# Mutating an antibody Fv against an ArsR-family regulator

The target is an ArsR-family transcriptional regulator from Gleimia.

Target sequence: MSDYSIDEFTAVVDLFKALASRKRLEILRILFDSPKCVHEICELVEISQPLASQHLRVLRQAKIIALESRGRENIYSIADEHVRHLVIDAIEHMSE

Starting Fv, with each chain numbered sequentially: VH: QVQLVQSGAEVKKPGSSVKVSCKASGYTFTEDDFHWVRQAPGQGLEWIGYIMPELGTTEYNQKFKDKATITADESTNTAYMELSSLRSEDTAVYYCARDVGGLYYWGQGTLVTVSS VL: DIQMTQSPSTLSASVGDRVTITCSASSSIFRLHWYQQKPGKAPKLLIYTTSKLASGVPARFSGSGSGTEFTLTISSLQPDDFATYYCHQDDSTSTTFGQGTKVEVK

The predicted pose of the binder on its target:
Amino acid sequence: MSDYSIDEFTAVVDLFKALASRKRLEILRILFDSPKCVHEICELVEISQPLASQHLRVLRQAKIIALESRGRENIYSIADEHVRHLVIDAIEHMSE
Amino acid sequence: QVQLVQSGAEVKKPGSSVKVSCKASGYTFTEDDFHWVRQAPGQGLEWIGYIMPELGTTEYNQKFKDKATITADESTNTAYMELSSLRSEDTAVYYCARDVGGLYYWGQGTLVTVSS
Amino acid sequence: DIQMTQSPSTLSASVGDRVTITCSASSSIFRLHWYQQKPGKAPKLLIYTTSKLASGVPARFSGSGSGTEFTLTISSLQPDDFATYYCHQDDSTSTTFGQGTKVEVK
Repeated sequence: MSDYSIDEFTAVVDLFKALASRKRLEILRILFDSPKCVHEICELVEISQPLASQHLRVLRQAKIIALESRGRENIYSIADEHVRHLVIDAIEHMSE
Repeated sequence: QVQLVQSGAEVKKPGSSVKVSCKASGYTFTEDDFHWVRQAPGQGLEWIGYIMPELGTTEYNQKFKDKATITADESTNTAYMELSSLRSEDTAVYYCARDVGGLYYWGQGTLVTVSS
Repeated sequence: DIQMTQSPSTLSASVGDRVTITCSASSSIFRLHWYQQKPGKAPKLLIYTTSKLASGVPARFSGSGSGTEFTLTISSLQPDDFATYYCHQDDSTSTTFGQGTKVEVK
């Protein structure tokens, strides 16, 4: 019958909504290099910790990044290699 | 160049309300957050709250939670702060500021005078 | 909420003096910002992230500290530096300013 359900397109739309932000793309770009704590993210993206935390929550809820508690720090890393390749391909394509 | 231009000075009676605007230019409005800070005559800076227009989220200093309402209009690149139930102690200069890892960009300030 | 206490509240100094302003937090924070404000003007960011100079800020300004204790230092006070200085923390959801330190002519 149908190869796709309405729920499948809903999930894809939600993924693109999570990626449709300059700040979230900037966060992802620095996480492509290595995992980082929230304070490193704040310095490199130049935002406050509360606002970085809200962006990180959006990316975590979309399962694009993962959080690991390591001692006194919360470490964020890329959790979805398909999304990594999608975002990298988009960045490279737009800079051709 | 980034600019934050606020609405003009207001003189209000106790019990009334006022809405201050902060128009942003020189960047994409929804990518940042906006803070409101007040300064009563001869006093220090006091944080009121912020809005993050992209996510539609706000946070308030507990002192102002029942006093201030912060909103944004993406179509006009404008943040707003409404103060209700004005009292004489609400007389102050109200600033908007843009957070870029510190409040680097500030509006010129809006004097709200509440005369009893 | 994290309370920020500045010391001193008022400081009388002469051009050429080394000026040190402290800011104490009620609990440990990762970073702190400093602002300068002159009468009738909006605050101006001087130091962000504890020790980094904002664009256009003279090198005589410096910041340091960690945990609960932070300092702003002016190595050789200039006439343009007579102003009020505020510290600011943004580690918590409810950000807070110190009460201010006025640096005035002795």

All structures and outcomes here are computed predictions, and none has been measured.

## Step 1: Light-chain R31V

Light-chain R31, in CDR-L1, donates a hydrogen bond to the backbone of target I47. Replacing it with valine leaves predicted binding about the same, so the starting design remains the template on which mutations are made.

The short, nonpolar valine cannot form that bond and only grazes target H39. The arginine's bond apparently adds little, perhaps because ordering a long, flexible side chain offsets the gain.

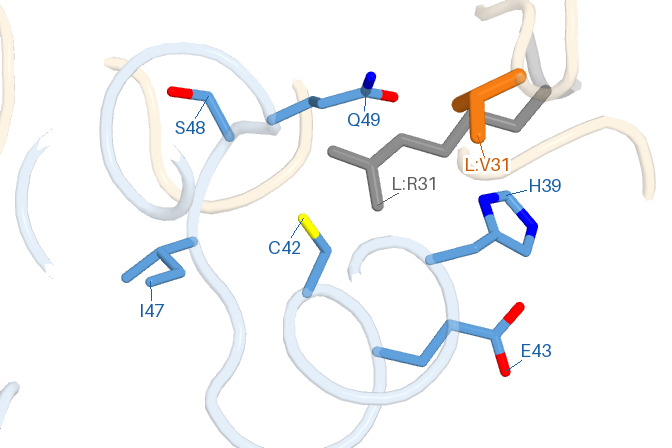
Light-chain R31V near target H39, I47 and Q49, with the old side chain in gray, the new one in orange and target residues in blue. Each close-up shows one of several predicted models, with close polar atoms joined by dashes; a bond that most other predictions lack is treated as absent in the text.

## Step 2: Heavy-chain D32Y

In CDR-H1, heavy-chain D32 forms a salt bridge with target K23. With tyrosine in its place the design ranks better and becomes the template.

Y32 makes no steady contact with the target in this model, so the contacts do not explain the gain. The salt bridge, at least, appears dispensable.

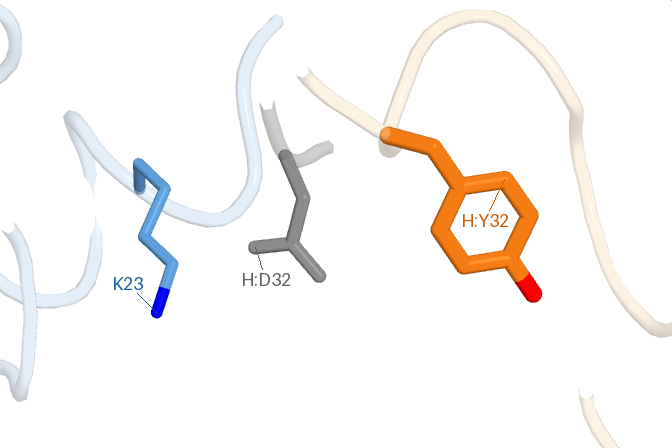
Heavy-chain D32Y beside target K23.

## Step 3: Light-chain R31S

Serine now replaces light-chain R31, the hydrogen-bond partner of the target I47 backbone. The modelled interaction is essentially unchanged, and the template keeps arginine.

S31 has no lasting contact. Heavy-chain G101 and light-chain D90 lose their contacts with target E46 and S48, respectively. Meanwhile heavy-chain E31 settles against target K23, and heavy-chain Y32 hydrogen-bonds to that lysine and rests on target I47. These shifts may cancel, and R31 again looks nonessential.

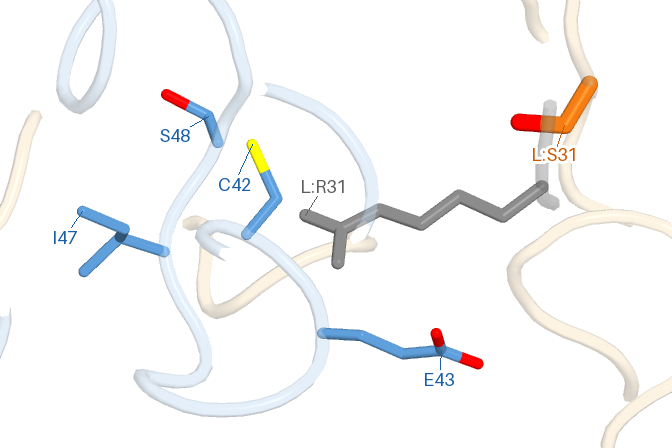
Light-chain R31S near target C42, E43, I47 and S48.

## Step 4: Heavy-chain E54S

Heavy-chain E54, in CDR-H2, lies against target S21, hydrogen-bonds to it and forms a salt bridge with target R24. Its mutation to serine is expected to reduce affinity and is not kept.

The variant has no reliable docked arrangement, so its contacts cannot be read. Serine lacks both the charge and the reach of glutamate, which suggests that the carboxylate anchors this part of the interface.

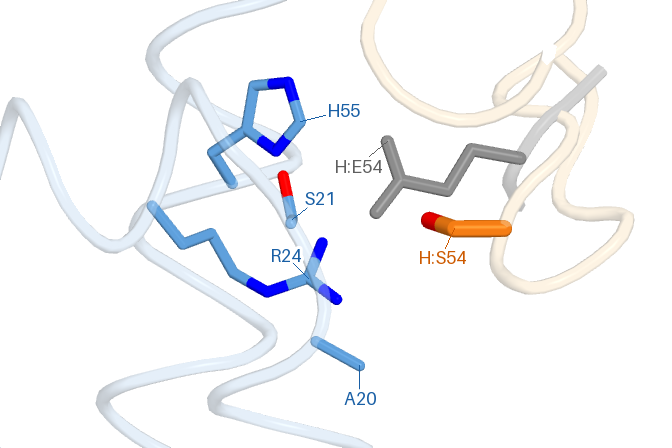
Heavy-chain E54S near target A20, S21, R24 and H55.

## Step 5: Heavy-chain M52I and light-chain F30Y

Heavy-chain M52 rests on target L51 and Q54, and light-chain F30 on target H39. Changed together to isoleucine and tyrosine, they give a design that ranks level with the template, and neither mutation is retained.

Both new residues preserve the old packing, as conservative replacements often do. The Y30 hydroxyl adds a hydrogen bond to target E73. Elsewhere, heavy-chain Y32 engages target K23 and I47, and target S48 trades contact with light-chain D90 for a hydrogen bond to heavy-chain D33. Extra hydrogen bonds need not pay, since polar groups give up water to form them.

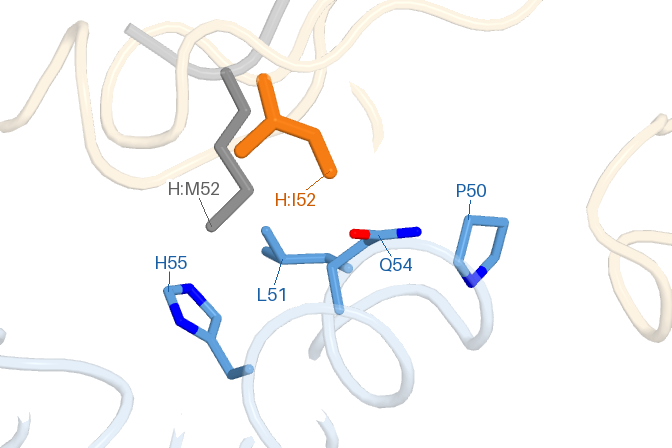
Heavy-chain M52I near target P50, L51 and Q54.

## Step 6: Heavy-chain E54Y and G101I

Tyrosine replaces heavy-chain E54, the partner of target S21 and R24. Isoleucine replaces G101 in CDR-H3, whose backbone hydrogen-bonds to that of target E46. The pair is predicted to diminish binding sharply, and the template stands.

No trustworthy pose emerges. Loss of the carboxylate is a likely contributor, as in step 4, but the bulk of tyrosine or the branching of isoleucine could add to the cost.

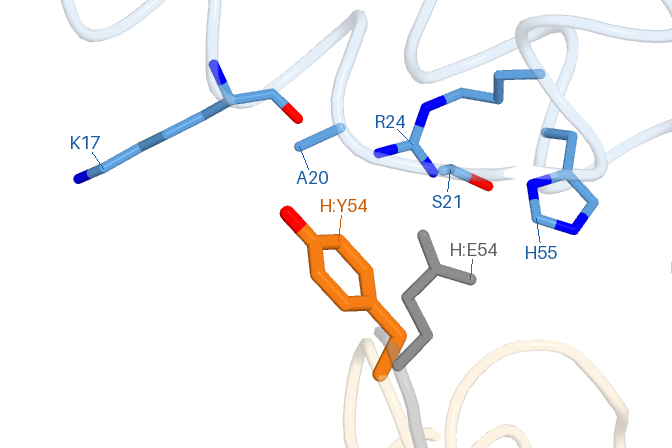
Heavy-chain E54Y, laid onto the template's pose, near target S21, R24 and H55.

## Step 7: Heavy-chain Y50N and light-chain D91N

Heavy-chain Y50 contacts target L51, while light-chain D91, in CDR-L3, only skims target H39 and Q49. Asparagine at both positions has little effect on expected affinity and is not carried forward.

N50 loses steady contact, and N91 just brushes target Q49. Light-chain F30 gains packing against target C42 and Q49, while the salt bridge from light-chain K52 to target E43 disappears. Either the lost contacts are minor or the new packing makes up for them.

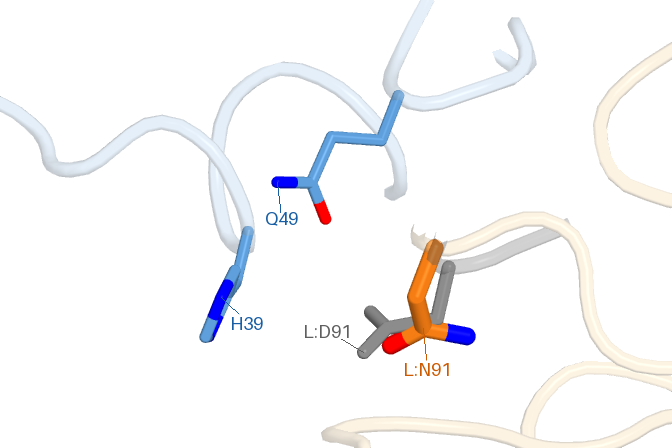
Light-chain D91N near target H39 and Q49.

## Step 8: Heavy-chain V100G and G101L

In CDR-H3, heavy-chain V100 scarcely reaches target E46, and G101 bonds to that residue backbone to backbone. The mutations move the glycine one position earlier and put leucine after it. The modelled interaction gets much stronger, and this design becomes the template.

G100 forms a backbone hydrogen bond with the backbone of target S48, and L101 lies against target E46. Heavy-chain E31 and Y32 engage target K23, with Y32 also on target I47, while light-chain R31 and D90 loosen their hold on target I47 and S48. Glycine plausibly lets the two loops approach closely while leucine covers the adjacent surface, although their separate contributions are unknown.

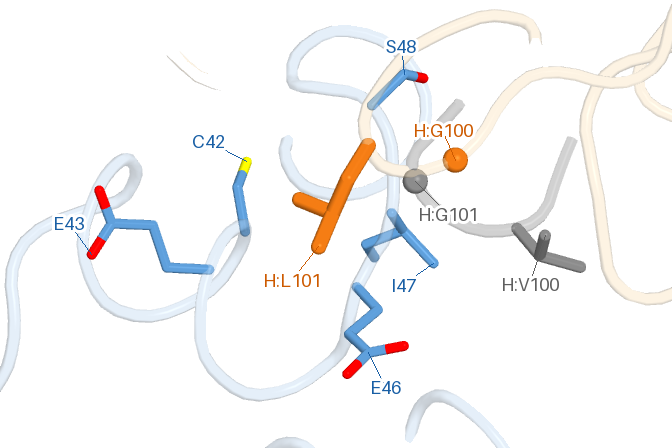
Heavy-chain V100G and G101L near target C42, E43, E46, I47 and S48.

## Step 9: Light-chain D90G and D91E

Light-chain D90 makes only glancing contact with target S48, Q49 and P50, as D91 does with Q49. Glycine at 90 with glutamate at 91 is expected to enhance affinity, and both enter the template.

The longer E91 packs against target Q49, while G90 remains marginal. Heavy-chain L101 extends to target E43, and light-chain R31 hydrogen-bonds to the backbone of target H39. Added reach, removal of a poorly partnered charge, or both may account for the gain.

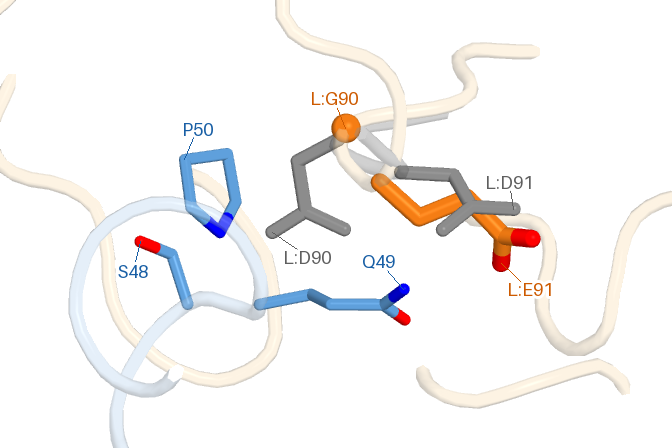
Light-chain D90G and D91E near target S48, Q49 and P50.

## Step 10: Heavy-chain M52I and light-chain S92E

Heavy-chain M52 now covers target P50, L51 and Q54, and light-chain S92 sits at the fringe of P50. With isoleucine and glutamate substituted, the design ranks about the same and is set aside.

I52 keeps target L51 and Q54 but gives up P50, while E92 reaches target Q49. As in step 5, heavy-chain position 52 seems to accept another medium-sized hydrophobic residue.

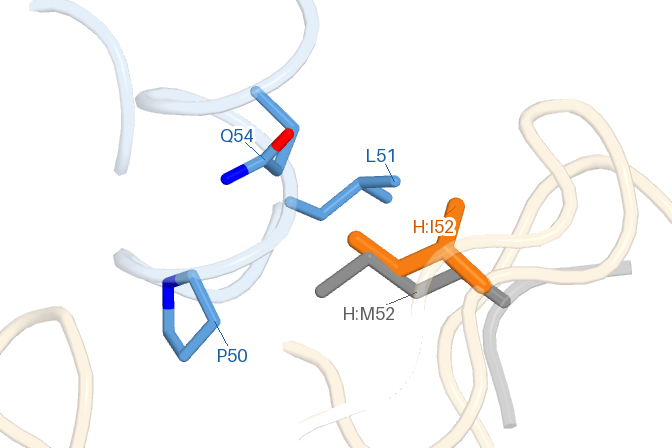
Heavy-chain M52I beside target P50, L51 and Q54.

## Step 11: Heavy-chain L55F and light-chain S92E

Heavy-chain L55, which leans on target Q54 and H55, becomes phenylalanine, and light-chain S92, at the edge of target P50, again becomes glutamate. Predicted binding holds steady, as does the template.

The ring of F55 spreads further along the target helix, adding L51 and V58, whereas E92 only brushes target P50. There appears to be room for a ring here, but broader contact brings no evident benefit.

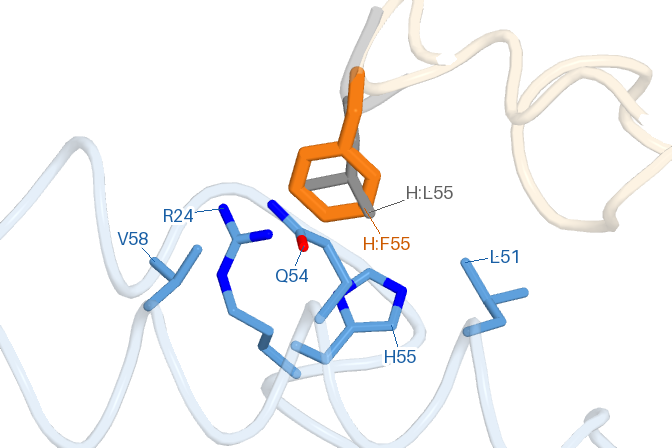
Heavy-chain L55F near target L51, Q54, H55 and V58.

## Step 12: Heavy-chain M52W and G100I

Tryptophan replaces heavy-chain M52 over target P50, L51 and Q54, and isoleucine replaces G100, the backbone partner of target S48. The design ranks far worse and is dropped.

W52 exchanges target P50 for H55, and I100 loses the backbone bond, barely reaching target E46. Light-chain R31 gains a hydrogen bond to target Q49, but heavy-chain E54 loses its bond to target S21, and heavy-chain E31 and L55 slip off target K23 and Q54. Added bulk at either site may displace the surrounding loops.

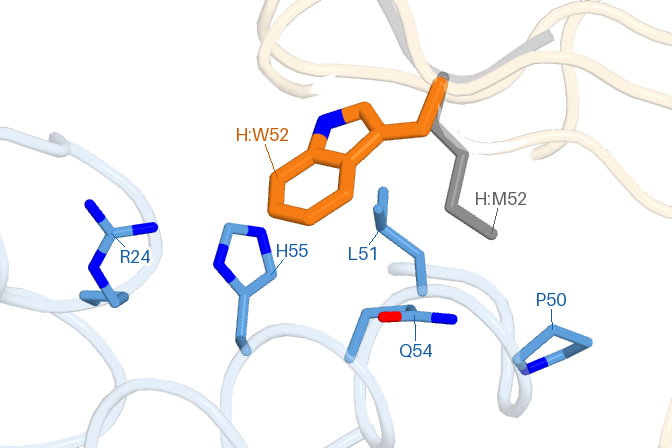
Heavy-chain M52W near target P50, L51, Q54 and H55.

## Step 13: Heavy-chain G100I and light-chain F30Q

Heavy-chain G100, bonded to the target S48 backbone, again becomes isoleucine, while light-chain F30 on target H39 becomes glutamine. The modelled interaction gets much weaker, so neither is adopted.

I100 rests on target E46 without the bond to S48. Q30 leaves target H39 and only grazes target E73, and light-chain R31 loses its bond to the H39 backbone. G100I is common to this step and the previous one, which casts suspicion on it, though losing the aromatic ring may also matter.

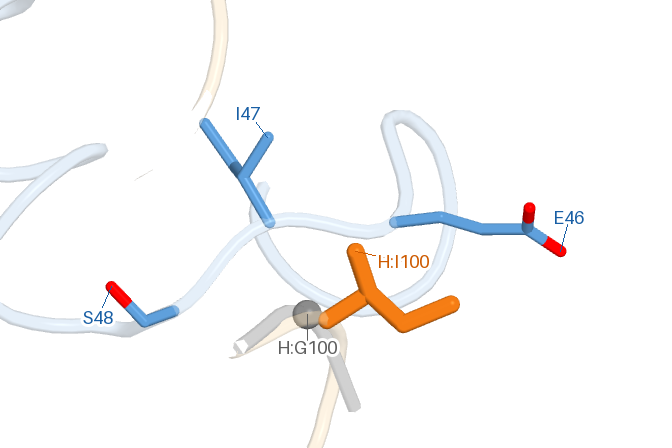
Heavy-chain G100I near target E46, I47 and S48.

## Step 14: Light-chain R31I and E91I

Light-chain R31 hydrogen-bonds to the target H39 backbone, and light-chain E91 lies against target Q49. Isoleucine at both sites is predicted to diminish binding, and the template is retained.

I31 makes only faint contact with target H39 and Q49, while I91 still packs against Q49. This polar patch may suit polar partners. The earlier tolerance of valine and serine at position 31 points toward E91I, but R31 then had a different partner, so the cause is unresolved.

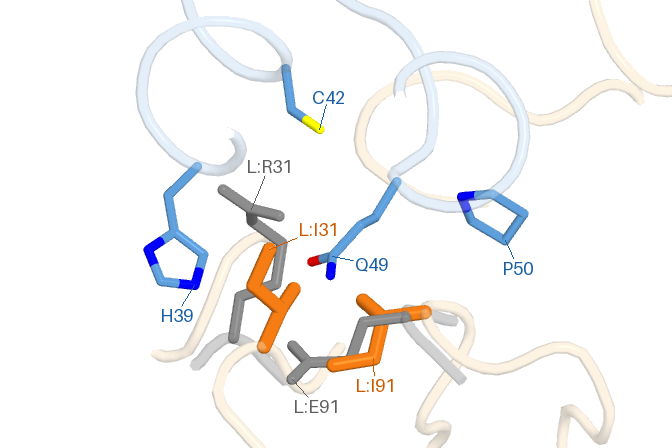
Light-chain R31I and E91I near target H39, C42, Q49 and P50.

## Step 15: Heavy-chain Y32N and G100V

Heavy-chain Y32 hydrogen-bonds to target K23 and packs against K23 and I47, while heavy-chain G100 pairs with the target S48 backbone. Mutating them to asparagine and valine is expected to reduce affinity, and both are discarded.

N32 finds a hydrogen bond to the target E46 backbone but loses the tyrosine's contacts. V100 hardly meets target E46 and lacks the bond to S48. The result fits a preference for a ring at 32 and glycine at 100, without separating the two.

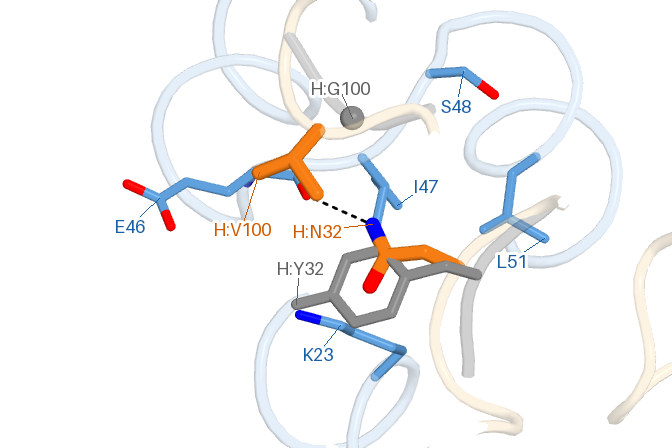
Heavy-chain Y32N and G100V near target K23, E46, I47 and S48.

## Step 16: Heavy-chain E31Q and D99L

Heavy-chain E31 lies against target R22 and K23 and forms a salt bridge with R22, while heavy-chain D99 contacts target S48. With glutamine and leucine in their places the design ranks worse, leaving the template unchanged.

Q31 retains only target K23, and L99 still contacts target S48. The lost salt bridge is a plausible cause, but leucine may also be a poor match for the polar serine.

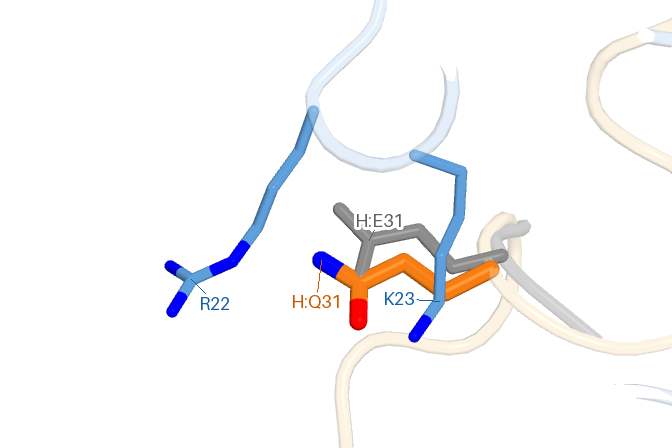
Heavy-chain E31Q beside target R22 and K23.

## The resulting design

The best design is the template from step 9, carrying heavy-chain D32Y, V100G and G101L and light-chain D90G and D91E. It ranks far better than the starting Fv, and its interface is predicted with confidence.

Final sequences: VH: QVQLVQSGAEVKKPGSSVKVSCKASGYTFTEYDFHWVRQAPGQGLEWIGYIMPELGTTEYNQKFKDKATITADESTNTAYMELSSLRSEDTAVYYCARDGLGLYYWGQGTLVTVSS VL: DIQMTQSPSTLSASVGDRVTITCSASSSIFRLHWYQQKPGKAPKLLIYTTSKLASGVPARFSGSGSGTEFTLTISSLQPDDFATYYCHQGESTSTTFGQGTKVEVK

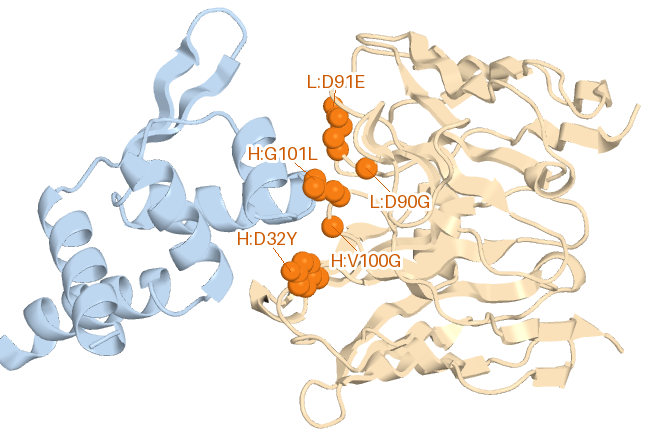
The final complex, with the target in pale blue, the binder in pale orange and side chains that differ from the start as orange spheres.

## What this target wants from a binder

Along the basic stretch around target R22 to R24, the predictions favor well-placed carboxylates: heavy-chain E54 for target S21 and R24 and, less certainly, heavy-chain E31 for target R22. Target K23 is better served by heavy-chain Y32, which also reaches target I47, than by aspartate.

At the target loop from E46 to S48, they favor close backbone pairing through heavy-chain G100, with L101 alongside covering target C42, E43 and E46. The target helix bearing P50, L51, Q54 and H55 accepts hydrophobic side chains, with methionine or isoleucine at heavy-chain 52 and leucine or phenylalanine at 55. On the light chain, the favored arrangement has an aromatic residue at 30 against target H39, and G90 with E91 beside target Q49.

The predictions argue against removing the heavy-chain E54 carboxylate. They also disfavor branched side chains at heavy-chain 100, tryptophan at heavy-chain 52, and isoleucines at light-chain 31 and 91, although these appear only in paired mutations.